Client: The target is a DUF5615 family PIN-like protein: MSPPLLFDVHVHHGACARLREAGIDAVHGGDEGLGGADDLDVLLAAAEEGRVVVTRNYQDFAPLVEELVRRGREFPGVLFLSPAIPPSDLAAHVRALSACSEAAADGNPVRNTYGWVGPA

The starting nanobody, numbered sequentially along its chain, is: QVQLQESGGGLVQAGGSLRLSCAASGRLDSNYAAGWFRKAPGKEREFVAAIIFAGDYTYYADSVKGRFAFSRDNAKNTVYLQMNSLKPEDTAVYYCVAVKLGFFRTRTEEYYDYWGQGTQVTVSS

Backbone model:
Amino acid sequence: MSPPLLFDVHVHHGACARLREAGIDAVHGGDEGLGGADDLDVLLAAAEEGRVVVTRNYQDFAPLVEELVRRGREFPGVLFLSPAIPPSDLAAHVRALSACSEAAADGNPVRNTYGWVGPA
Amino acid sequence: QVQLQESGGGLVQAGGSLRLSCAASGRLDSNYAAGWFRKAPGKEREFVAAIIFAGDYTYYADSVKGRFAFSRDNAKNTVYLQMNSLKPEDTAVYYCVAVKLGFFRTRTEEYYDYWGQGTQVTVSS
């Protein structure tokens, strides 16, 4: 099963409810009061709840992850959504993250790092 | 299925350059990542470089950053690794790898489904 997820505010909002119906614990940063938070604050908020951050913003999040790794700081991880998943396509998000959940049989494969999710 | 064939390896003096090629038999579209791993004698296989085709995001091991450059030619279904300023410690068998994106970690060899046979690069001092 997928680890619990937190969607960065720019990721498709409507996909969270559909993922929860499919048994994937997902919340959206907009619903968690993170609409104005910087990216480190998003990572730290997600870590407080044991959630992997889901984002399209590789440029800003990847350096933060690398810094956390250098410091030996534990965090649940980050999943980058491939640009091949259209940002407005709810069903594509659900298919991709559901397929990712099936592949992650060992709990959290992105603990203390990041991974990529492509279209299913 | 994807089959990968490396070429371009050989013997080169330290400070020299080589360009590795990897031709794919199956279509590597925007749903794929490709990369290079290397195996030196007495060492475990290690990540060298990768590219996420959607968005052309590239990744490099710290040991090769600034010296190696990953590129691709979609029309030829081929990826390349330009290796500059080569050092004796770059001596290894270099493997082309690929995976269709679902979930994967770029630096972790177990996530790559397709592997070439490898090409030897030998850097003499």
């Amino acid at each position: 099963m997928s680890p619990p997820l937190l969607f960065d505010v720019h990721v498709h909002h409507g996909a969270c409810a559909r993922l929860r119906e499919a048994g994937i614990d997902a919340v959206h940063g907009g619903d968690e009061g993170l609409g104005g938070a910087d990216d480190l604050d998003v990572l730290l908020a997600a870590a407080e709840e044991g959630r992997v951050v889901v984002t399209r913003n590789y440029q800003d999040f990847a350096p933060l992850v690398e810094e956390l790794v250098r410091r030996g700081r534990e965090f649940p991880g980050v999943l980058f959504l491939s640009p091949a998943i259209p940002p407005s396509d709810l069903a594509a998000h659900v298919r991709a993250l559901s397929a990712c959940s099936e592949a992650a049989a060992d709990g959290n494969p992105v603990r203390n790092t990041y991974g990529w999710v492509g279209p299913a | 299925q994807v089959q990968l064939q490396e070429s371009g390896g050989g013997l080169v003096q330290a400070g020299g350059s080589l360009r590795l090629s990897c031709a794919a038999s199956g279509r590597l579209d925007s749903n794929y990542a490709a990369g290079w791993f290397r195996k030196a004698p007495g060492k475990e296989r290690e990540f060298v470089a990768a590219i996420i085709f959607a968005g052309d995001y590239t990744y490099y091991a710290d040991s090769v950053k600034g010296r190696f450059a990953f590129s691709r030619d979609n029309a030829k279904n081929t990826v390349y690794l330009q290796m500059n300023s080569l050092k004796p410690e770059d001596t290894a068998v270099y493997y082309c790898v690929a995976v269709k994106l679902g979930f994967f970690r770029t630096r972790t060899e177990e996530y790559y489904d397709y592997w070439g046979q490898g090409t030897q690069v030998t850097v003499s001092s």

Consultant: Every structure and outcome here is a computed prediction, with no laboratory measurement behind it.

Client: Binder Leu101 rests against target Gly118. Is my colleague right that Leu101Lys is predicted to bind more poorly than the starting design?

Consultant: Yes, predicted binding is weaker, and the mutant has no reliable placement on the target. A charged lysine may be a poor replacement for a nonpolar side chain lying against the target.

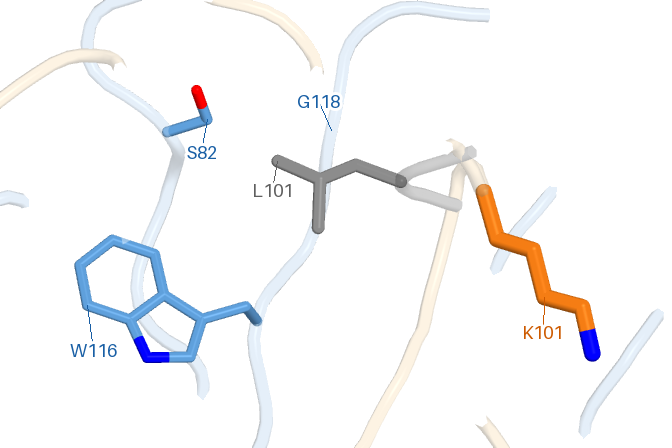
Leu101Lys near target Ser82, Trp116 and Gly118, with the old side chain gray, the new one orange and target residues blue. In every panel, a dashed line is a polar contact in that particular model; only those that persist from model to model count as bonds in the text.

Client: Binder Asn31 grazes target Ala84 and Pro119, and binder Arg107 grazes target Glu66. With Asn31Met/Arg107Leu, is binding tightened or loosened?

Consultant: Loosened, by the look of the prediction, with no dependable pose. Losing a positive charge near Glu66 could matter, but the two substitutions can't be separated.

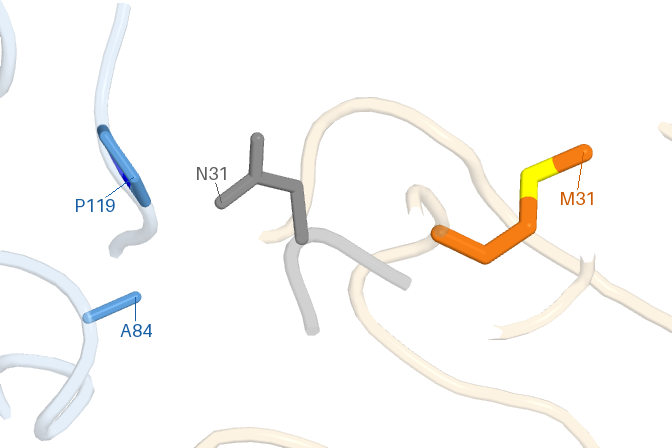
Asn31Met laid onto the earlier design's pose, near target Ala84 and Pro119.

Client: Binder Phe104 lies against target Trp116, and their backbones share a hydrogen bond. What happens to binding with Phe104Ile?

Consultant: It is predicted to improve, making this the best design so far. The backbone bond stays, the packing against Trp116 goes, and binder Phe103 gains contact with target Gly115. Isoleucine, branched at its beta carbon, favors an extended backbone, which may suit pairing with this target strand.

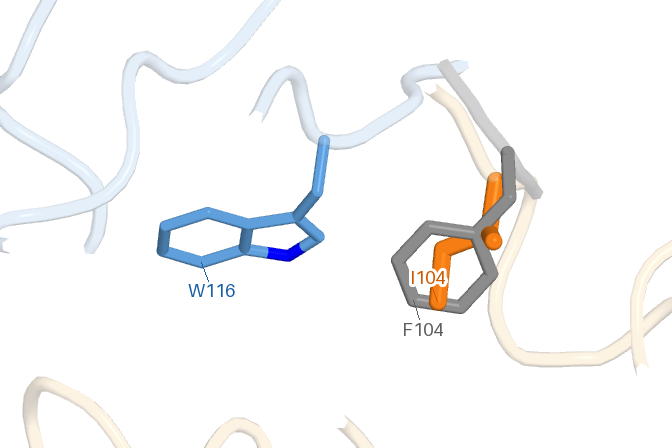
Phe104Ile beside target Trp116.

Client: Binder Tyr59 contacts target Tyr58, Tyr114 and Trp116, and hydrogen-bonds to Trp116. Could Tyr59Trp give a tighter hold?

Consultant: No, the modelled hold is looser. Tryptophan keeps only the packing against Trp116. Its larger ring probably fits less well among these aromatics, and it lacks tyrosine's hydroxyl.

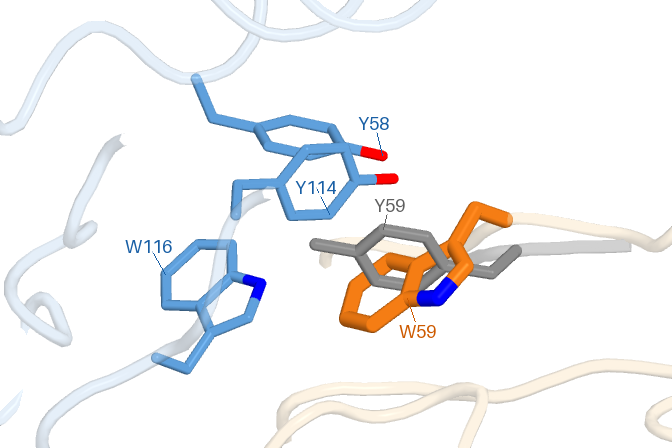
Tyr59Trp with target Tyr58, Tyr114 and Trp116.

Client: Binder Ala54 sits against target Pro83 and Ala84. Does Ala54Met make it bind better?

Consultant: No, predicted binding is far worse, and no convincing complex emerges. There is probably too little room against that target loop for such a long side chain.

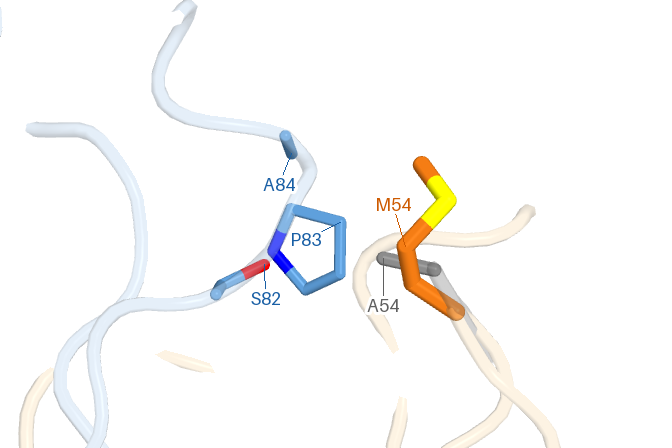
Ala54Met beside target Ser82, Pro83 and Ala84.

Client: Binder Gly102 makes a backbone hydrogen bond with target Gly118, while binder Thr106 just brushes target Trp116. Would you expect Gly102Tyr/Thr106Ser to loosen the hold?

Consultant: Yes, the computed hold loosens greatly, and the binder's position becomes uncertain. A bulky ring at 102 might disturb the backbone pairing, or position 106 might miss its methyl group.

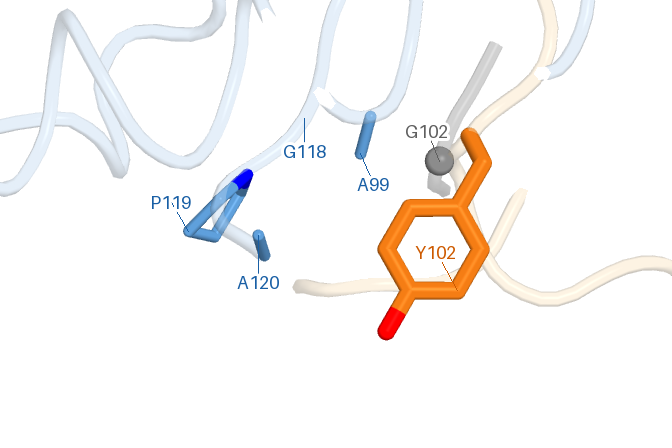
Gly102Tyr with target Ala99, Gly118, Pro119 and Ala120.

Client: Binder Ser30 hardly reaches target Ala84. My colleague expects Ser30Met to bind more poorly than the best design so far. Do you agree?

Consultant: No, predicted binding is comparable. Methionine does settle against Ala84, but that contact apparently adds little, so serine stays.

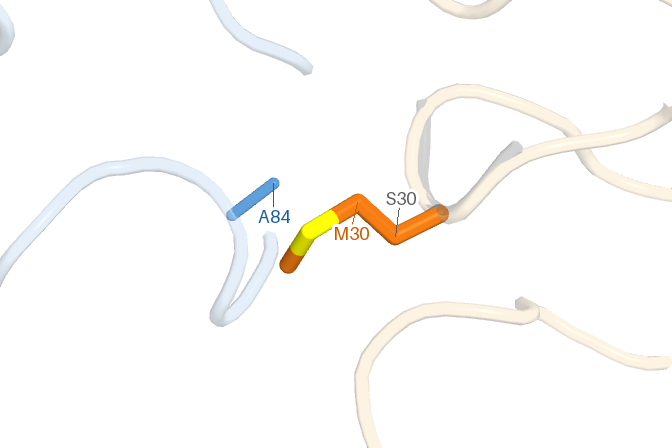
Ser30Met beside target Ala84.

Client: Binder Phe103 nestles among target Leu79, Cys100, Pro109, Val110 and Gly115. Does Phe103Tyr tighten or loosen binding?

Consultant: It loosens it, going by the prediction. Tyrosine loses Gly115, keeps the others and reaches target Ala103 and Ala104. Elsewhere, binder Thr58 gains a backbone hydrogen bond to target Tyr58, binder Lys65 a salt bridge with target Glu66, and binder Leu101 contact with target Trp116. The cost of burying a hydroxyl in a nonpolar pocket may outweigh those gains.

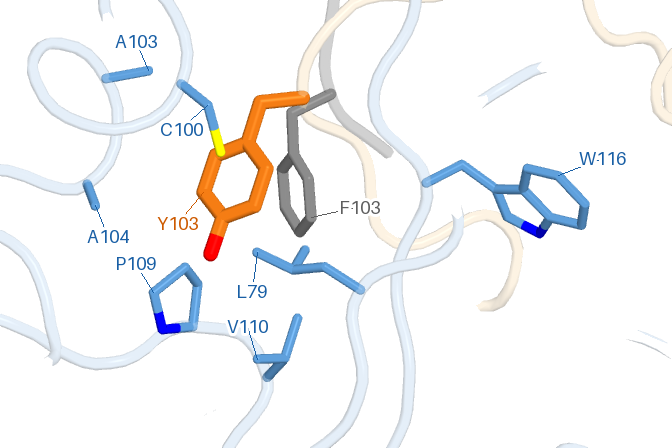
Phe103Tyr among target Leu79, Cys100, Ala103, Ala104, Pro109 and Val110.

Client: Binder Ile104 pairs with the backbone of target Trp116, and binder Tyr111 skims target Pro109. What happens if we go with Ile104Phe/Tyr111Phe?

Consultant: Predicted binding gets much weaker, with no trustworthy pose. Restoring phenylalanine undoes the earlier gain, but the starting design had a defined interface with it, so losing the Tyr111 hydroxyl may also contribute.

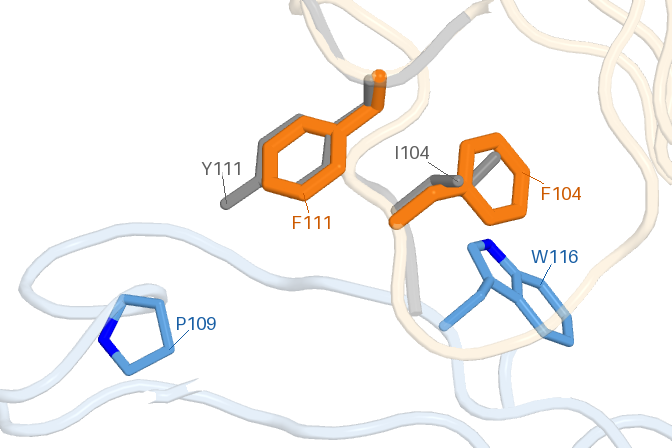
Ile104Phe/Tyr111Phe with target Pro109 and Trp116.

Client: Back at binder Phe103, in its pocket around target Leu79 and Val110, could Phe103Met give a tighter hold?

Consultant: No, a looser one is predicted. Methionine keeps target Leu79, Cys100 and Pro109 and adds Ala103, but loses Val110 and Gly115. A flexible chain seems to fill this pocket less well than a flat, nonpolar ring.

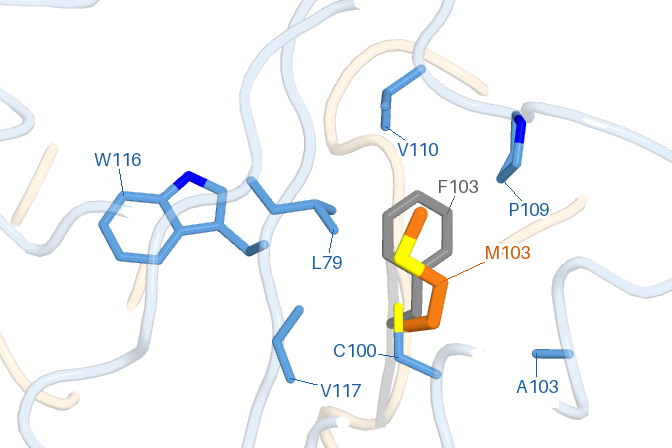
Phe103Met among target Leu79, Cys100, Ala103, Pro109 and Val110.

Client: Binder Thr106 has only that glancing contact with target Trp116. Does Thr106Val improve binding?

Consultant: Yes, predicted binding rises sharply, and Thr106Val joins Phe104Ile in the best design so far. Valine still only brushes Trp116, while binder Tyr59 gains a hydrogen bond to target Tyr58 and stops packing against Trp116. These shifts hardly explain so large a gain. Replacing a hydroxyl with a methyl may suit the aromatic surroundings or steady the binder's CDR3 loop.

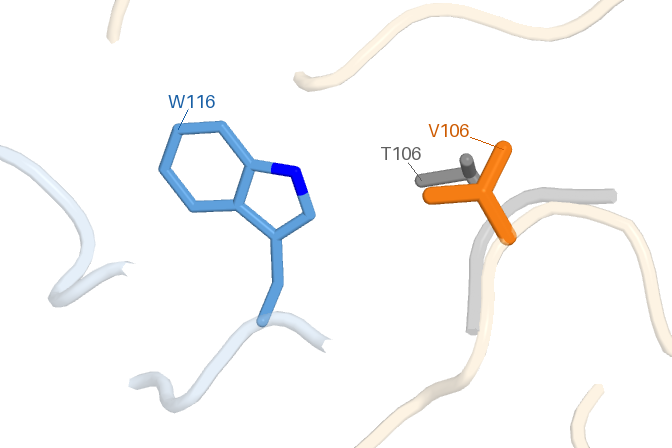
Thr106Val beside target Trp116.

Client: Binder Leu28 has no consistent contact with the target. Would you expect Leu28Thr to loosen the hold?

Consultant: Yes, it loosens in the prediction. Threonine makes no lasting contact either, but binder Tyr32 now meets target Gly118 and Pro119, and binder Leu101 trades target Gly118 for Ala120. The effect looks indirect, perhaps through the arrangement of the binder's loops.

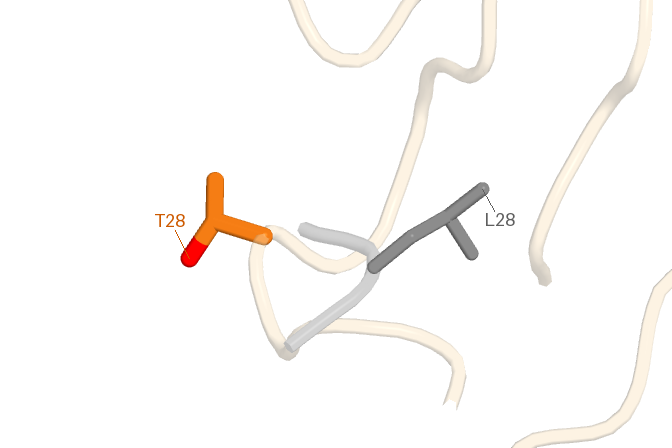
Leu28Thr, with the old binder laid onto the new pose and no target residue near enough to draw.

Client: Binder Tyr57 lies against target Tyr58, Pro83 and Trp116, and binder Leu101 against target Gly118. Is Tyr57Val/Leu101Ser predicted to bind more poorly, as my colleague thinks?

Consultant: Yes, predicted binding is far poorer, and no pose is well supported. Both substitutions shrink side chains that cover target surface, so lost packing is plausible, though neither can be singled out.

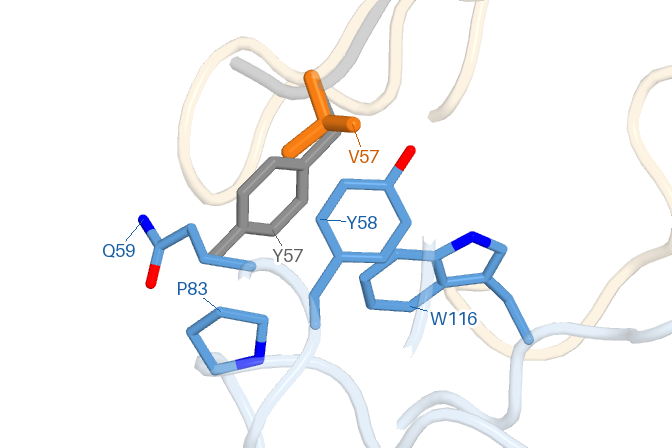
Tyr57Val laid onto the earlier design's pose, near target Tyr58, Gln59, Pro83 and Trp116.

Client: Binder Gly102 and Ile104 pair with the backbones of target Gly118 and Trp116, respectively. With Gly102Trp/Ile104Tyr, is binding tightened or loosened?

Consultant: Greatly loosened, as modelled. Both backbone bonds survive, tryptophan reaches target Ala99 and Ala103, and tyrosine leans on Trp116, while binder Phe103 loses target Gly115. That Gly115 contact was also absent with phenylalanine at 104. The added rings may keep Phe103 from seating well, though their separate effects are unknown.

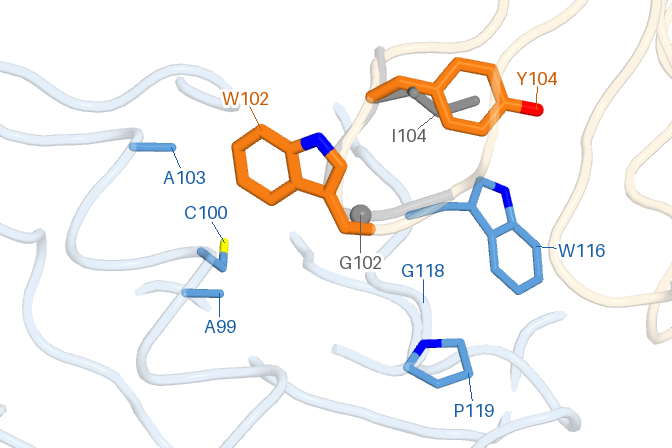
Gly102Trp/Ile104Tyr with target Ala99, Ala103, Trp116 and Gly118.

Client: Binder Gly55 lightly touches target Pro83, and binder Gly102 has its backbone bond to target Gly118. What happens with Gly55Ala/Gly102Val?

Consultant: Predicted binding improves greatly, and both substitutions enter the best design so far. Val102 keeps the bond. Ala55 fits against target Tyr58, Pro83 and Trp116, and its backbone hydrogen-bonds to Tyr58. Binder Tyr57 leaves Pro83 and Trp116 for target Ala62, while binder Tyr59 gains packing against target Glu66 and Trp116 but loses its hydrogen bond to Tyr58. Alanine may fill a small gap, and replacing glycines may stiffen both loops, but the credit belongs to the pair.

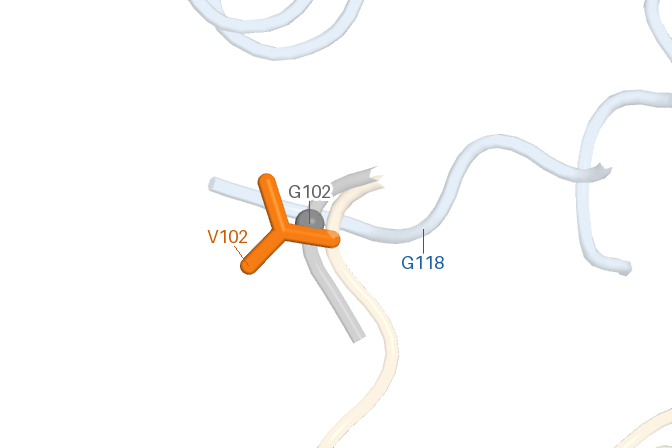
Gly102Val beside target Gly118.

Client: Binder Arg105 hydrogen-bonds to the backbone of target Pro109. Could Arg105Ile tighten the hold?

Consultant: No, the computed hold is looser. Isoleucine contacts target Pro109 and Val110, and binder Phe103 reaches target Ala104, but the hydrogen bond is gone. Binder Tyr57 also loses target Ala62, binder Tyr59 loses target Glu66, and binder Asp62 loses its salt bridge with target Arg70. Arginine's bond may help orient the whole binder.

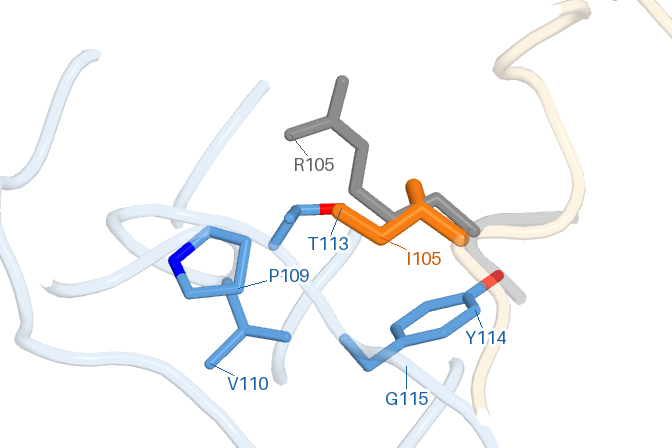
Arg105Ile with target Pro109, Val110, Thr113, Tyr114 and Gly115.

Client: Binder Ala54 meets target Pro83 and Ala84, and binder Ile104 pairs with the backbone of target Trp116. Does Ala54Val/Ile104Leu bind better?

Consultant: No, predicted binding stays about the same, and neither substitution is kept. Valine contacts Pro83 alone, leucine retains the backbone bond, and binder Leu101 loses target Val117. Unless the effects cancel, 54 tolerates modest growth, and being aliphatic may matter more at 104 than beta branching.

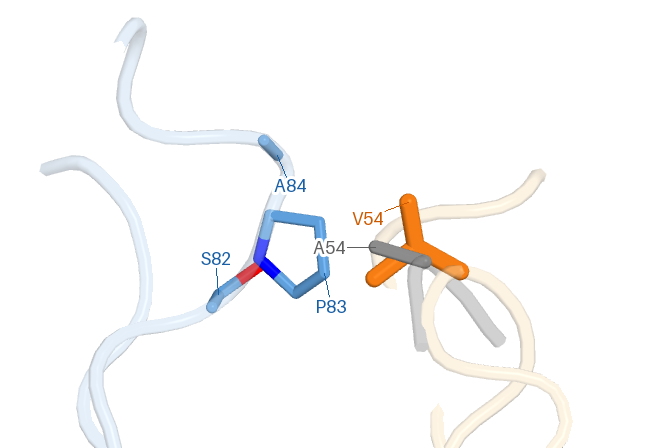
Ala54Val beside target Ser82, Pro83 and Ala84.

Client: Binder Val102 bonds through its backbone to target Gly118. Would you expect Val102Thr to loosen the hold?

Consultant: No, the predicted hold is essentially unchanged, so valine stays. The bond persists, although binder Leu101 no longer rests on Gly118. Threonine has much the same shape, which may count for more here than polarity.

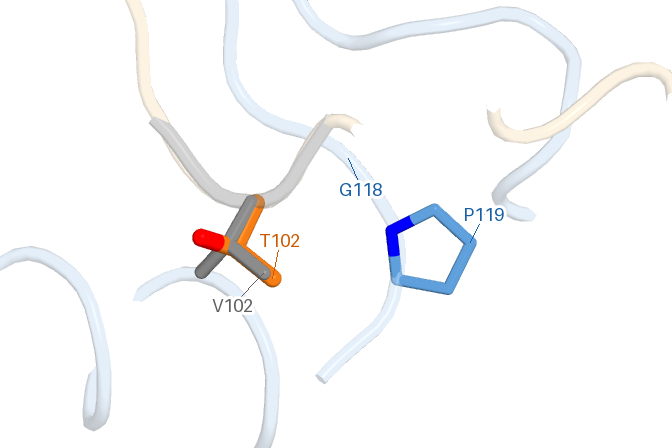
Val102Thr with target Gly118 and Pro119.

Client: Which design comes out best overall?

Consultant: The Gly55Ala/Gly102Val/Phe104Ile/Thr106Val mutant, which has a confidently modelled interface and is predicted to bind far better than the start. Its sequence is: QVQLQESGGGLVQAGGSLRLSCAASGRLDSNYAAGWFRKAPGKEREFVAAIIFAADYTYYADSVKGRFAFSRDNAKNTVYLQMNSLKPEDTAVYYCVAVKLVFIRVRTEEYYDYWGQGTQVTVSS

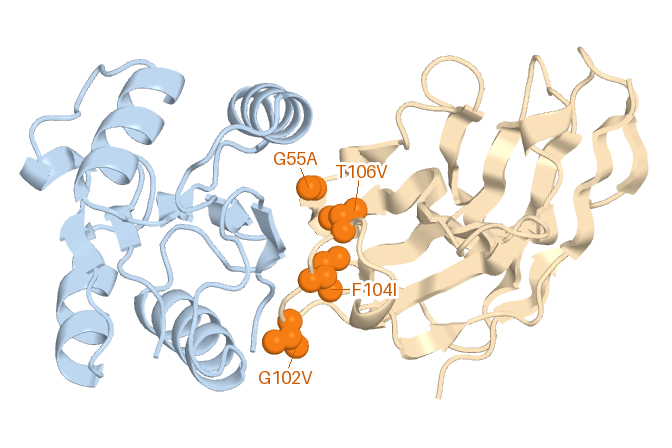
The whole final complex, with the target pale blue, the binder pale orange and side chains that differ from the start as orange spheres.

Client: So what does this target want from a binder?

Consultant: The predictions favor a CDR3 whose backbone at 102 and 104 pairs with target Gly118 and Trp116, setting binder Phe103 into the nonpolar pocket formed by target Leu79, Cys100, Pro109, Val110 and Gly115. Around that anchor, they favor a binder with leucine at 101, compact valine or threonine at 102, and an aliphatic residue at 104. They also favor binder Arg105 bonding to the backbone of target Pro109, and binder Val106, which in the final complex lies against target Tyr114.

In CDR2, they favor small side chains at 54 and 55 against target Pro83, with binder Ile52 on target Trp116. Binder Tyr57 covers target Tyr58 and Ala62, and binder Tyr59 covers target Glu66, Tyr114 and Trp116. Modelled salt bridges join binder Asp62 to target Arg70 and binder Arg107 to target Glu66, though binder Lys65 puts a like charge near Arg70.

On the binder, the predictions disfavor threonine at 28, methionine at 54, tryptophan at 59, lysine at 101, tyrosine or methionine at 103, and isoleucine at 105. Aromatic rings at 102 and 104 also look best avoided, although those at 102 appear only in paired substitutions. Extra contacts alone are a poor guide, since several mutants gain them without any rise in predicted binding.